# How a Two-Helix Binding Face Meets a Chromo Domain-Containing Protein

The surface covered here belongs to a chromo domain-containing protein from Meloidogyne enterolobii. It has a greasy centre, built from isoleucines on a helix and nonpolar residues on neighbouring strands, and a rim that carries several acidic side chains. The binder is a minibinder of 84 residues. Two of its helices, the third and fourth, lie over the greasy centre, and a long loop after the fourth helix runs along the strands and the acidic rim.

Target sequence: MLCNGDEIYHKEKKEWDGKEKFDKIEKILNVAEDADGDICFLVKWENHDASENSWIAYEEIGHYPITREYINGIITNDDNKIHECFCKYCGERKGIEVNSIQCIKCNFWVHGDCAGYKKGDIRKMKESKFKCKYCVKQEEEEEKKKLALIGI

Starting binder sequence: MISAAVLGLTHEEIAKKSLEELLEILRELRAELREYFRKPYRAGDPDGKVQARIFKVLNRILRYLSGSSAFDAAPARRRRRRRR

A model of the two together, with the target as the first chain:
């Protein structure tokens, strides 16, 4: 839903009777809620550069095949694969990224650059020992509780 | 099948639930949304509102489980663009 439709109405009334409501979508880049809590998709438009990327409400494009494919990709992961859908640090959905590393404790995936590793170092970090910052913090808090319980 | 309580989960309520509870809720939301996707799409289908609400809660849970804070900025809604 777009709260301010006047700009679009004025442009449409000049030229767009009989034309499609939206330009062709090249791909869906992201999903988020707007300030009103409505789900919206970040759209890359075909034949336009990234500066023209737009957030479009679910009710406008949720029925489009490309949007349904995006949603279906999200919902077909099971519980054991949720960790592979999104980088735990930045939250961006990455498909088959070879430069990601998995936390040994929580099994969530993190982009190598989000974890602070350079591209060449990721191969050496074949992850038998990577522990994400959240799990490290949780272990530190658990250790503090144990010490407080024992200390006095 | 999906309760009104689940469809109304807020970010705060999600944060109070255990991982096991959230994974069970995700399983239910996925199953329900997959049922909608098995039907042929029909323009103007009122089920679109139910689908949007189910997907909204599912996305909130997935983002919470990912630990993401990348979505703090509210998106500005856009309309179709004309080309010159």
């Amino acid at each position: 839903m777009l709260c301010n439709g006047d700009e679009i109405y004025h442009k449409e009334k000049k030229e767009w009777d009989g034309k499609e409501k939206f330009d062709k979508i090249e791909k869906i880049l992201n999903v988020a809620e707007d300030a009103d809590g409505d789900i919206c998709f970040l759209v890359k438009w075909e034949n336009h550069d990234a500066s023209e990327n737009s957030w479009i409400a679910y009710e406008e494009i949720g029925h489009y095949p490309i949007t349904r494919e995006y949603i279906n990709g999200i919902i077909t992961n099971d519980d054991n694969k949720i960790h592979e859908c999104f980088c735990k640090y930045c939250g961006e959905r990455k498909g088959i990224e070879v430069n990601s590393i998995q936390c040994i404790k929580c099994n969530f995936w993190v982009h190598g650059d989000c974890a602070g590793y350079k591209k060449g170092d990721i191969r050496k970090m074949k992850e038998s020992k990577f522990k994400c910052k959240y799990c490290v913090k949780q272990e530190e808090e658990e250790e503090k509780k144990k010490l407080a319980l024992i200390g006095i | 099948m999906i309760s009104a309580a689940v469809l109304g989960l807020t970010h705060e309520e999600i944060a109070k639930k255990s991982l096991e509870e959230l994974l069970e809720i995700l399983r239910e939301l996925r199953a329900e949304l997959r049922e909608y996707f098995r039907k042929p799409y029909r323009a103007g289908d009122p089920d679109g509102k139910v689908q949007a609400r189910i997907f909204k809660v599912l996305n909130r849970i997935l983002r919470y489980l990912s630990g993401s804070s990348a979505f703090d900025a509210a998106p500005a809604r856009r309309r179709r663009r004309r080309r010159r």

In the starting model, the binder's Phe55 sits against the target's Val31, Ile39, Phe41, Ile71 and Ile74, while the binder's Arg60 pairs with the target's Glu33. Every structure and every change in binding described below comes from computation, not from an experiment.

Each mutant carries its mutations on the current lead, which at first is the starting design. A mutant that scores above the lead replaces it. Before reading each outcome, try predicting it from the chemistry.

## 1. D72I/A73V

Both mutations lie in the loop after helix 4. In the starting design, neither Asp72 nor Ala73 holds a lasting contact with the target.

The mutant scores above the current lead and becomes the new lead. Val73 now pairs backbone to backbone with the target's Glu33 and rests against Asp34 and Trp55, while Ile72 only grazes Glu33, Asp34 and Ala35. The binder also shifts, and its Ser66 gains a backbone hydrogen bond to Arg93. A likely reason is that the loop sheds a negative charge beside acidic target residues and gains nonpolar surface, though the two mutations cannot be credited separately.

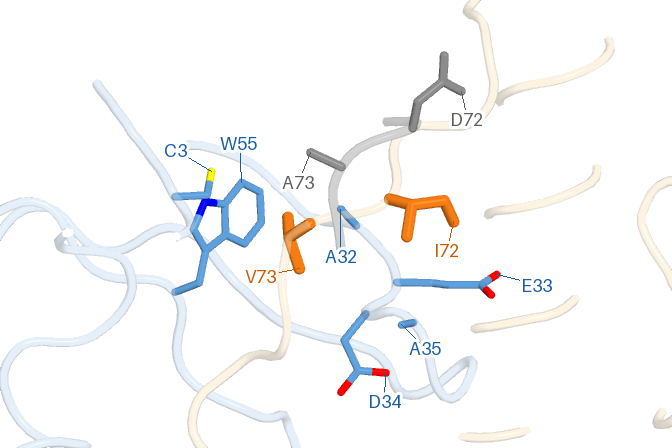
D72I and A73V, with old side chains in gray, new ones in orange and target residues including Glu33, Asp34, Ala35 and Trp55 in blue, the old binder laid onto the new pose. Each close-up shows one of several predicted models, with close polar atoms joined by dashes; the discussion ignores those that don't recur across predictions.

## 2. K39V/N59H

Lys39, in the loop after helix 3, uses its backbone to hydrogen-bond the target's Arg68. Asn59, on helix 4, lightly meets the target's Val31 and Ile39.

This mutant scores below the current lead, which stays in place. His59 makes fuller contact with Val31 and Ile39, but Val39 loses the backbone bond and only skims Arg68. Elsewhere, the binder's Lys56 leaves Glu33 and its Arg63 loses its bond to Asn30. The lost polar contacts probably outweigh what the histidine adds.

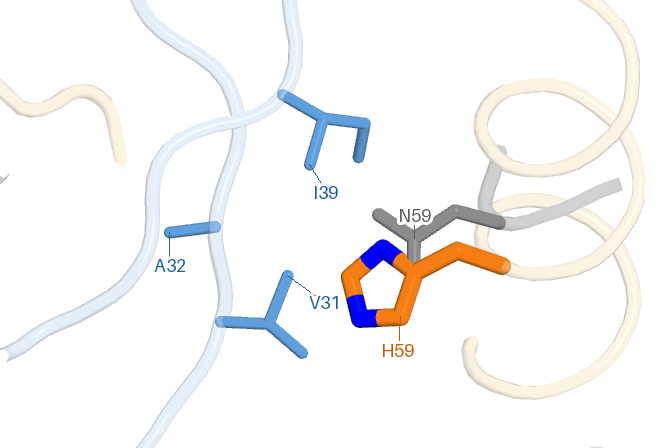
N59H beside the target's Val31, Ala32 and Ile39.

## 3. L19D/P75Y

Leu19, on helix 3, leans on the target's Cys106 and Phe108. Pro75, in the loop after helix 4, has no lasting contact.

The mutant scores level with the current lead, so the lead does not change. Asp19 touches nothing, and Tyr75 makes only light contact with Asp34 and Ala35. As the binder shifts, its Arg27 forms a salt bridge with Asp79, while its Arg60 loses its packing against Glu33 and its Leu65 leaves Phe108. These gains and losses may roughly cancel.

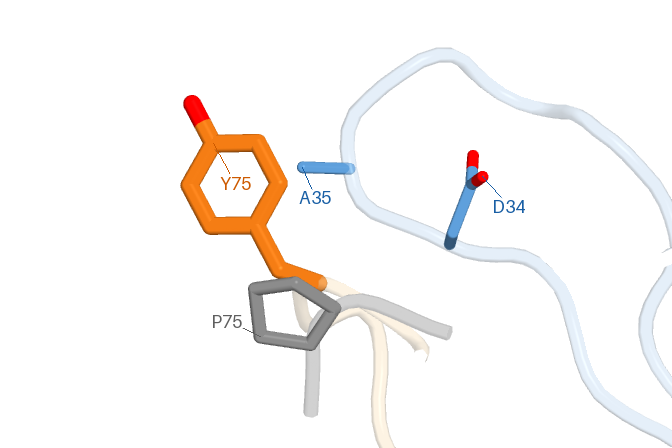
P75Y near the target's Asp34 and Ala35, with the old binder laid onto the new pose.

## 4. R63S/G67F

Arg63, on helix 4, has a side chain that hydrogen-bonds the target's Asn30 and the backbone of Val31. Gly67, in the loop just beyond, lightly meets Phe86.

The mutant scores far below the current lead, which is kept. Ser63 reaches nothing on the target, and Phe67 finds only loose contact with Cys85, Gly91 and Arg93. Serine is much shorter than arginine and carries no charge, so the missing hydrogen bonds are a plausible cause, although the new phenylalanine could also contribute.

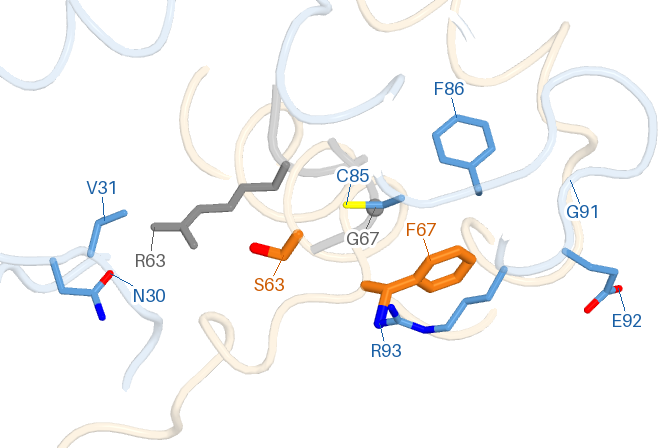
G67F and R63S with target residues including Asn30, Val31, Cys85, Phe86, Gly91 and Arg93.

## 5. K39T/R77K

Lys39 again offers its backbone bond to the target's Arg68. Arg77, in the loop after helix 4, forms a salt bridge with the target's Glu60.

Far below the current lead is where this mutant scores, and the lead stands. Neither Thr39 nor Lys77 keeps a lasting contact, and the binder's Tyr41 also leaves His63 and Arg68. Lysine has the same charge as arginine, so charge alone does not explain the loss; the shift of the whole binder may matter more.

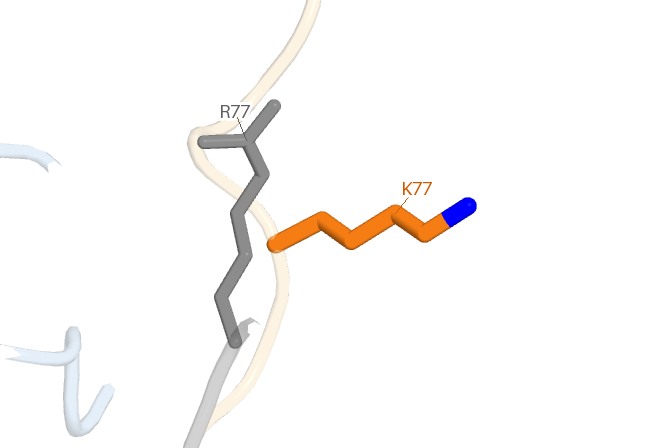
R77K, with the old binder laid onto the new pose and no target residue close enough to be drawn.

## 6. R34Q/F37L

Both mutations sit on helix 3. Arg34 only brushes the target's Ile75, while Phe37 lies against Tyr58, Arg68 and Ile71.

The mutant scores above the current lead and takes its place. Gln34 now rests firmly on Ile75. Leu37 gives up Tyr58 but covers Arg68, Ile71 and Asn72, and its backbone hydrogen-bonds Arg68. Removing a charge beside an isoleucine and swapping in a smaller nonpolar side chain may let the helix settle better, but the two effects are not separated.

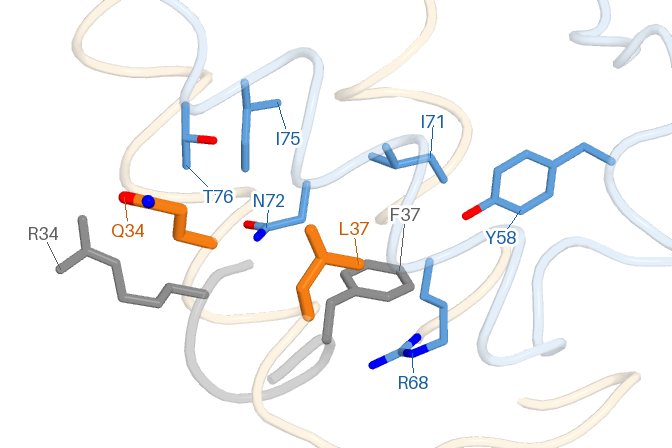
F37L and R34Q against target residues including Tyr58, Arg68, Ile71, Asn72 and Ile75.

## 7. R60K/R79D

On helix 4, Arg60 both lies against the target's Glu33 and forms a salt bridge with it. Arg79, in the loop that follows, has no lasting contact.

Here the mutant scores far below the current lead, which remains. Lys60 keeps the salt bridge but not the packing, and Asp79 comes loosely near Ile56 and Glu60. The binder's Val73 also loses Ala32 and Cys40. An aspartate close to Glu60 brings two negative charges together, which may account for part of the drop.

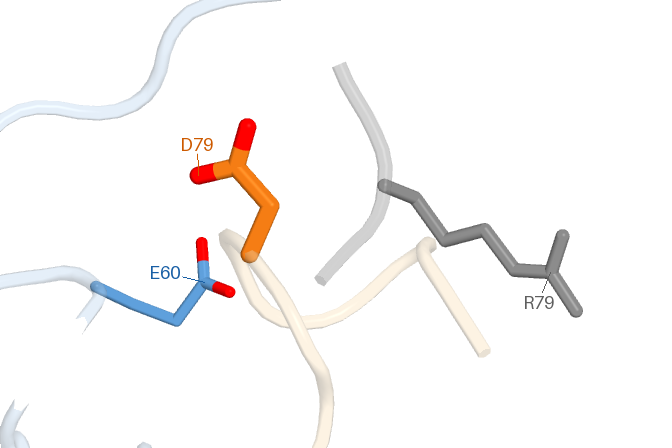
R79D near the target's Glu60, with the old binder laid onto the new pose.

## 8. L33Q/L58M

Leu33, on helix 3, covers the target's Ile71 and Ile75. Leu58, on helix 4, covers Ile75 from the other side of the binding face.

The current lead survives, as this mutant scores far below it. Oddly, Gln33 and Met58 meet the same target residues as the leucines did, so the contacts do not explain the size of the loss. Placing a polar glutamine among isoleucines is a plausible cost.

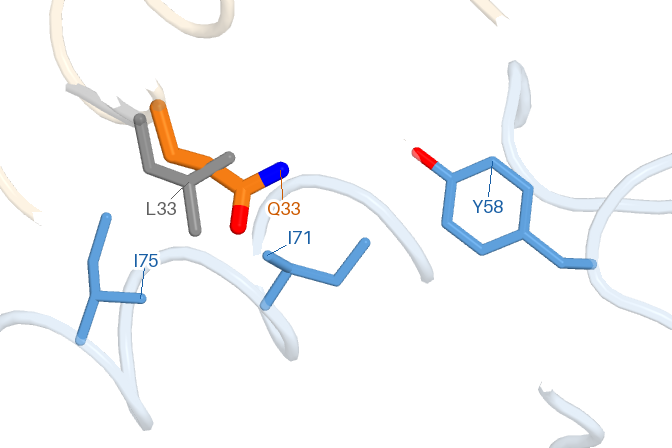
L33Q beside the target's Tyr58, Ile71 and Ile75.

## 9. E20R/R77L

Glu20, on helix 3, and Arg77, in the loop after helix 4, both lack lasting contact with the target in the current lead.

The mutant scores below the current lead, and nothing is carried forward. Arg20 still touches nothing, whereas Leu77 gains contact with the target's Trp55. The binder shifts, and its Val73 loses Cys40. The contacts offer no clear reason for the result; a new nonpolar contact is evidently not enough.

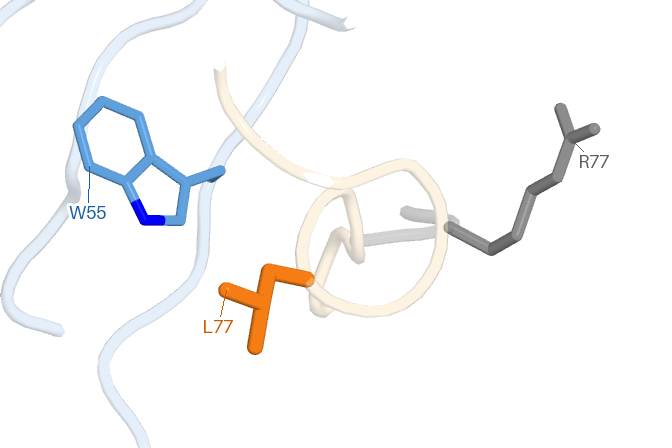
R77L beside the target's Trp55, with the old binder laid onto the new pose.

## 10. K56Q/R77A

Lys56, on helix 4, rests on the target's Glu33 and Ile39. Arg77 again starts without a lasting contact.

This mutant also scores below the current lead, which holds its place. Gln56 stays on Ile39 and its side chain hydrogen-bonds the backbone of Gly37, but it leaves Glu33; Ala77 comes loosely near Trp55 and Ile56. The neighbouring loop rearranges, with Phe71 losing Ala32 and Trp55. Both mutations remove positive charge from a binder that faces an acidic rim, a likely handicap.

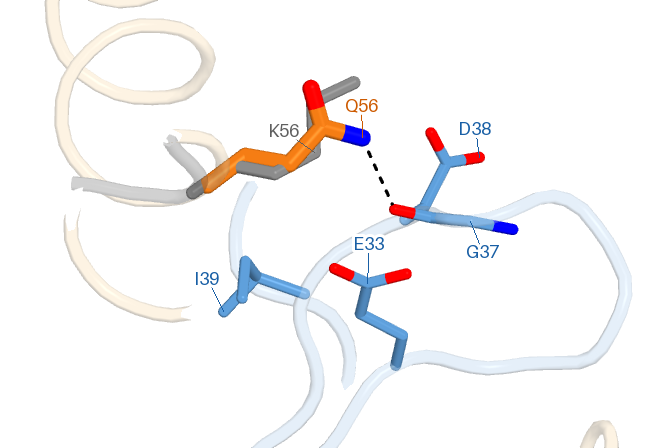
K56Q with the target's Glu33, Gly37, Asp38 and Ile39, the old binder laid onto the new pose.

## 11. A43I/R60K

Ala43, in the loop after helix 3, sits against the target's His63. Arg60 packs against Glu33 and forms a salt bridge with it.

Scoring far below the current lead, the mutant is dropped. Ile43 loses His63 altogether, and Lys60 once more keeps its salt bridge without the packing. The larger isoleucine may not fit where alanine does, while lysine appears to be an incomplete stand-in for arginine. Neither effect is isolated.

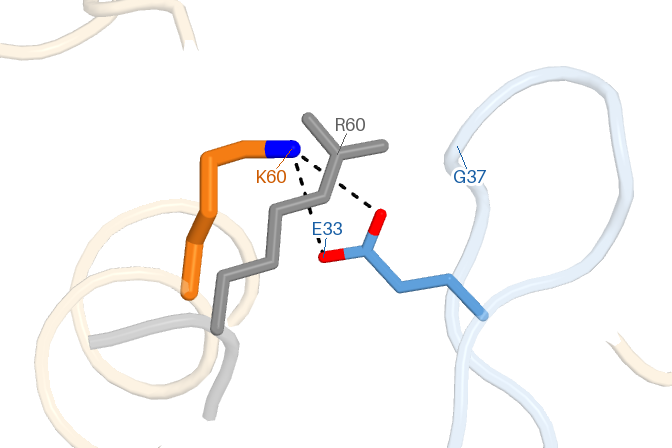
R60K beside the target's Glu33 and Gly37.

## 12. H11L/R77Y

His11, on helix 2, lightly meets the target's Glu33. Arg77 has no lasting contact.

The mutant scores below the current lead, so the lead is unchanged. Leu11 no longer meets the target, while Tyr77 lands on the target's Tyr9 and the binder's Arg81 moves against Lys21. Leucine cannot offer the polar contact that histidine can, but the lost contact was slight, and the contacts leave the result largely unexplained.

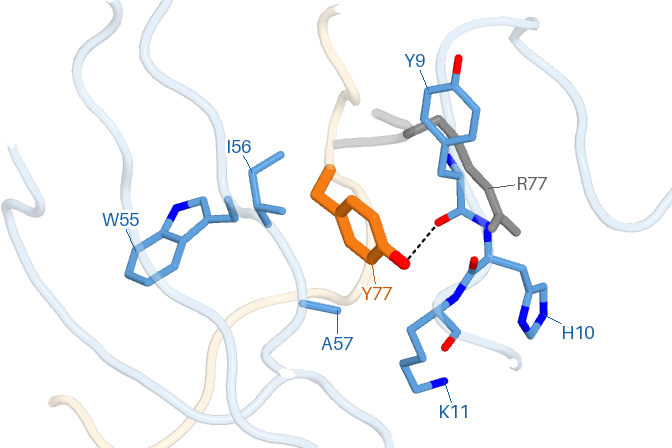
R77Y near target residues including Tyr9, Trp55, Ile56 and Ala57, with the old binder laid onto the new pose.

## 13. L62F/R63E

These neighbours lie on helix 4. Leu62 grazes the target's Ile74 and Ile82, and the side chain of Arg63 hydrogen-bonds Asn30 and the backbone of Val31.

The mutant scores far below the current lead, which stays. Phe62 gains fuller contact with Asn77 and Ile82, yet Glu63 retains only a loose touch on Val31. In the loop, Phe71 leaves Ala32 and Trp55. Reversing the charge at position 63 probably costs more than the extra aromatic contact returns.

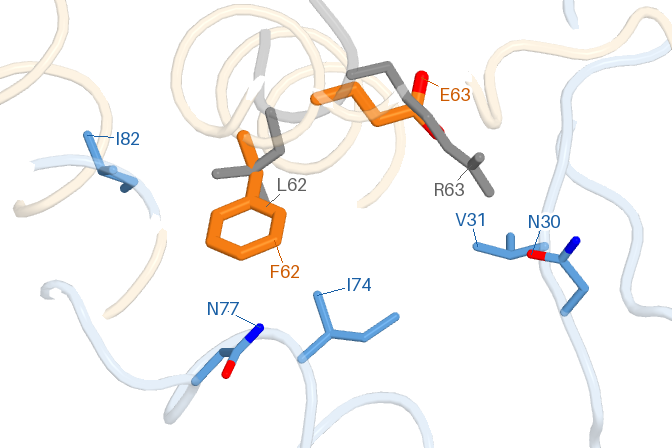
L62F and R63E with the target's Asn30, Val31, Ile74, Asn77 and Ile82.

## 14. R60Q/L65M

Arg60 makes its salt bridge and packing contact with the target's Glu33. Leu65, one turn or so further along helix 4, covers Ile82 and Phe86.

Again the score falls far below the current lead, and the lead is kept. Met65 holds the same neighbours as leucine. Gln60 stays against Glu33 and hydrogen-bonds it, but being neutral it cannot form a salt bridge, which is the clearest difference between the two models.

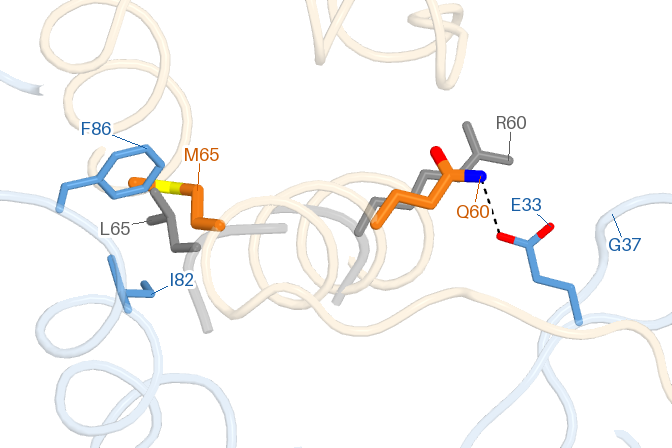
L65M and R60Q with the target's Glu33, Gly37, Ile82 and Phe86.

## 15. R38F/F55M

Arg38, at the end of helix 3, has no lasting contact. Phe55, on helix 4, is in the middle of the greasy patch, against the target's Val31, Ile39, Phe41, Ile71 and Ile74.

The mutant scores far below the current lead and is set aside. Phe38 still touches nothing, and Met55 loses Phe41 and Ile74. The binder's Leu58 also leaves Ile75. The flexible methionine probably fills this nonpolar patch less well than the aromatic ring, though R38F may contribute.

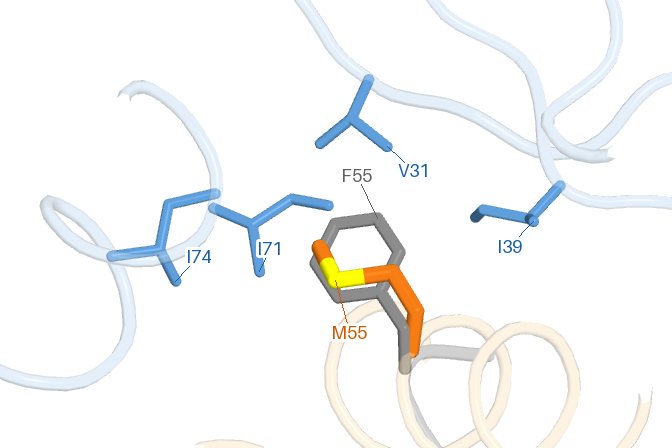
F55M with the target's Val31, Ile39, Ile71 and Ile74, the old binder laid onto the new pose.

## 16. R30N/Y41F

Arg30, on helix 3, hydrogen-bonds the backbone of the target's Ile75 and rests on that residue. Tyr41, in the next loop, hydrogen-bonds Tyr58 and the backbones of Gly62 and His63, and also covers Gly62, His63 and Arg68.

The mutant scores below the current lead, which carries on. Asn30 keeps its hydrogen bond but loses the packing; Phe41 keeps its packing but loses every hydrogen bond. Phenylalanine lacks tyrosine's hydroxyl, so this loss is expected and is a likely part of the cost.

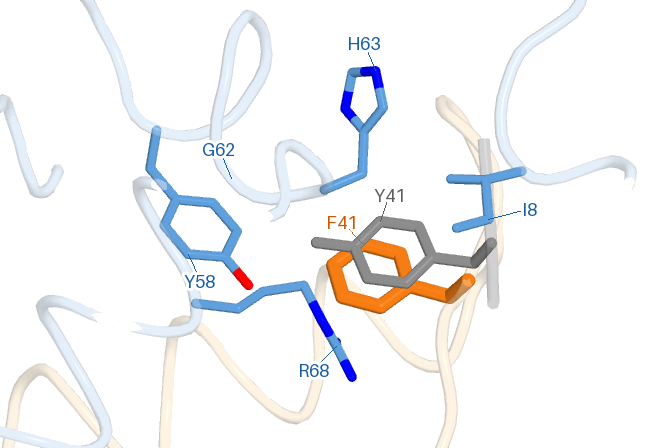
Y41F with target residues including Tyr58, Gly62, His63 and Arg68.

## 17. R60Q/V73N

Arg60 holds the target's Glu33 as before. Val73, in the loop after helix 4, rests against Ala32, Cys40 and Trp55 and pairs backbone to backbone with Glu33.

The mutant scores far below the current lead, so both residues revert. Gln60 keeps a hydrogen bond to Glu33, but Asn73 loses all its contacts, and the binder's Phe71 leaves Ala32 and Trp55. Polar asparagine is a poor match for these mostly nonpolar neighbours, and the lost salt bridge may add to the penalty.

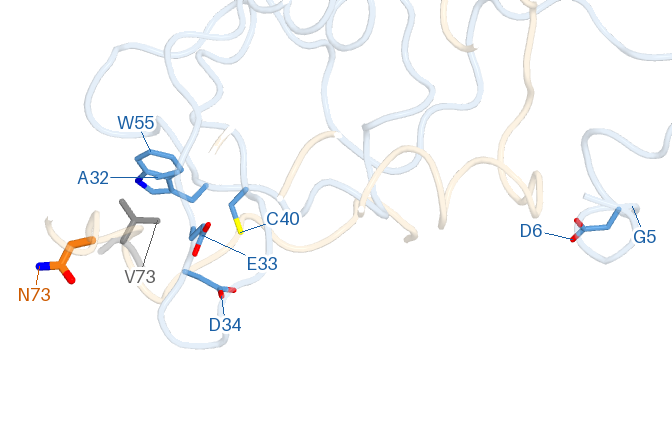
V73N with target residues including Ala32, Glu33, Asp34, Cys40 and Trp55.

## 18. E20Q/L58I

Glu20, on helix 3, has no lasting contact, and Leu58, on helix 4, covers the target's Ile75.

The mutant scores about level with the current lead, which is retained. Gln20 lightly meets Tyr134, and Ile58 still covers Ile75. Other contacts trade places: the binder's Leu19 reaches Lys88, while its Leu37 leaves Ile71. Isoleucine is as nonpolar as leucine and similar in size, which fits the small effect.

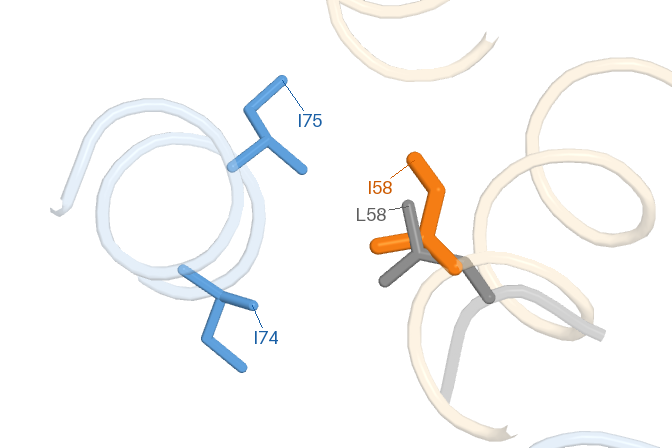
L58I beside the target's Ile74 and Ile75.

## 19. G48L/R80I

Gly48, on helix 4, lightly meets the target's Tyr58. Arg80, in the terminal loop, rests on Glu20 and Phe22.

Little changes overall: the mutant scores about level with the current lead and does not replace it. Leu48 covers Gly62, while Ile80 keeps only loose contact with Lys21 and Phe22. The binder's Phe55 gains Tyr58, but its Val73 loses Cys40. New nonpolar contact may offset what the arginine gave.

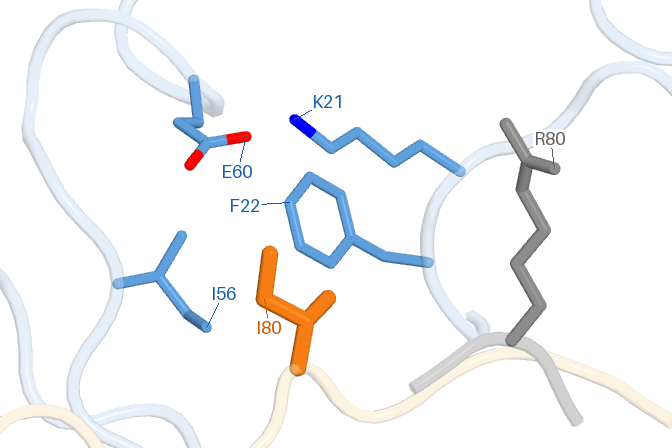
R80I with the target's Lys21, Phe22, Ile56 and Glu60, the old binder laid onto the new pose.

## The best design

The overall best is the mutant from trial 6, which carries D72I/A73V and R34Q/F37L. It scores far above the starting design.

Final binder sequence: MISAAVLGLTHEEIAKKSLEELLEILRELRAELQEYLRKPYRAGDPDGKVQARIFKVLNRILRYLSGSSAFIVAPARRRRRRRR

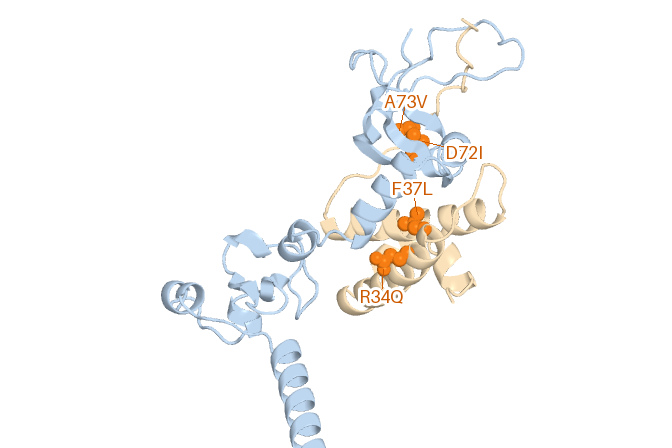
The whole final complex, with the target in pale blue, the binder in pale orange and the side chains that differ from the start as orange spheres.

## What this target wants from a binder

The predictions favor a nonpolar core with well-placed positive charge around it. Over the target's isoleucines and inner strands, binder position 55 favors phenylalanine, and position 33 favors leucine over glutamine. Position 58 accepts leucine or isoleucine. On helix 3, glutamine at 34 and leucine at 37 are favored as a pair.

Near the target's Glu33 and Asn30, the predictions favor arginine at positions 60 and 63. Lysine and glutamine at 60, and serine and glutamate at 63, all accompany large drops, even where some contact with Glu33 survives. Each came with a second mutation, so the pattern is strong but not proof. Arginine at 77 is also favored over every replacement modelled, though its contacts do not show why.

In the loops, position 41 favors tyrosine, which combines packing with hydrogen bonds, and position 73 favors valine beside Trp55. Position 39 seems to matter through its backbone bond to Arg68, which both replacements lose.

The things to avoid are polar side chains in the greasy centre, lost or reversed positive charge near the acidic rim, and trust in a new contact by itself. Several mutants gain contacts and still score lower.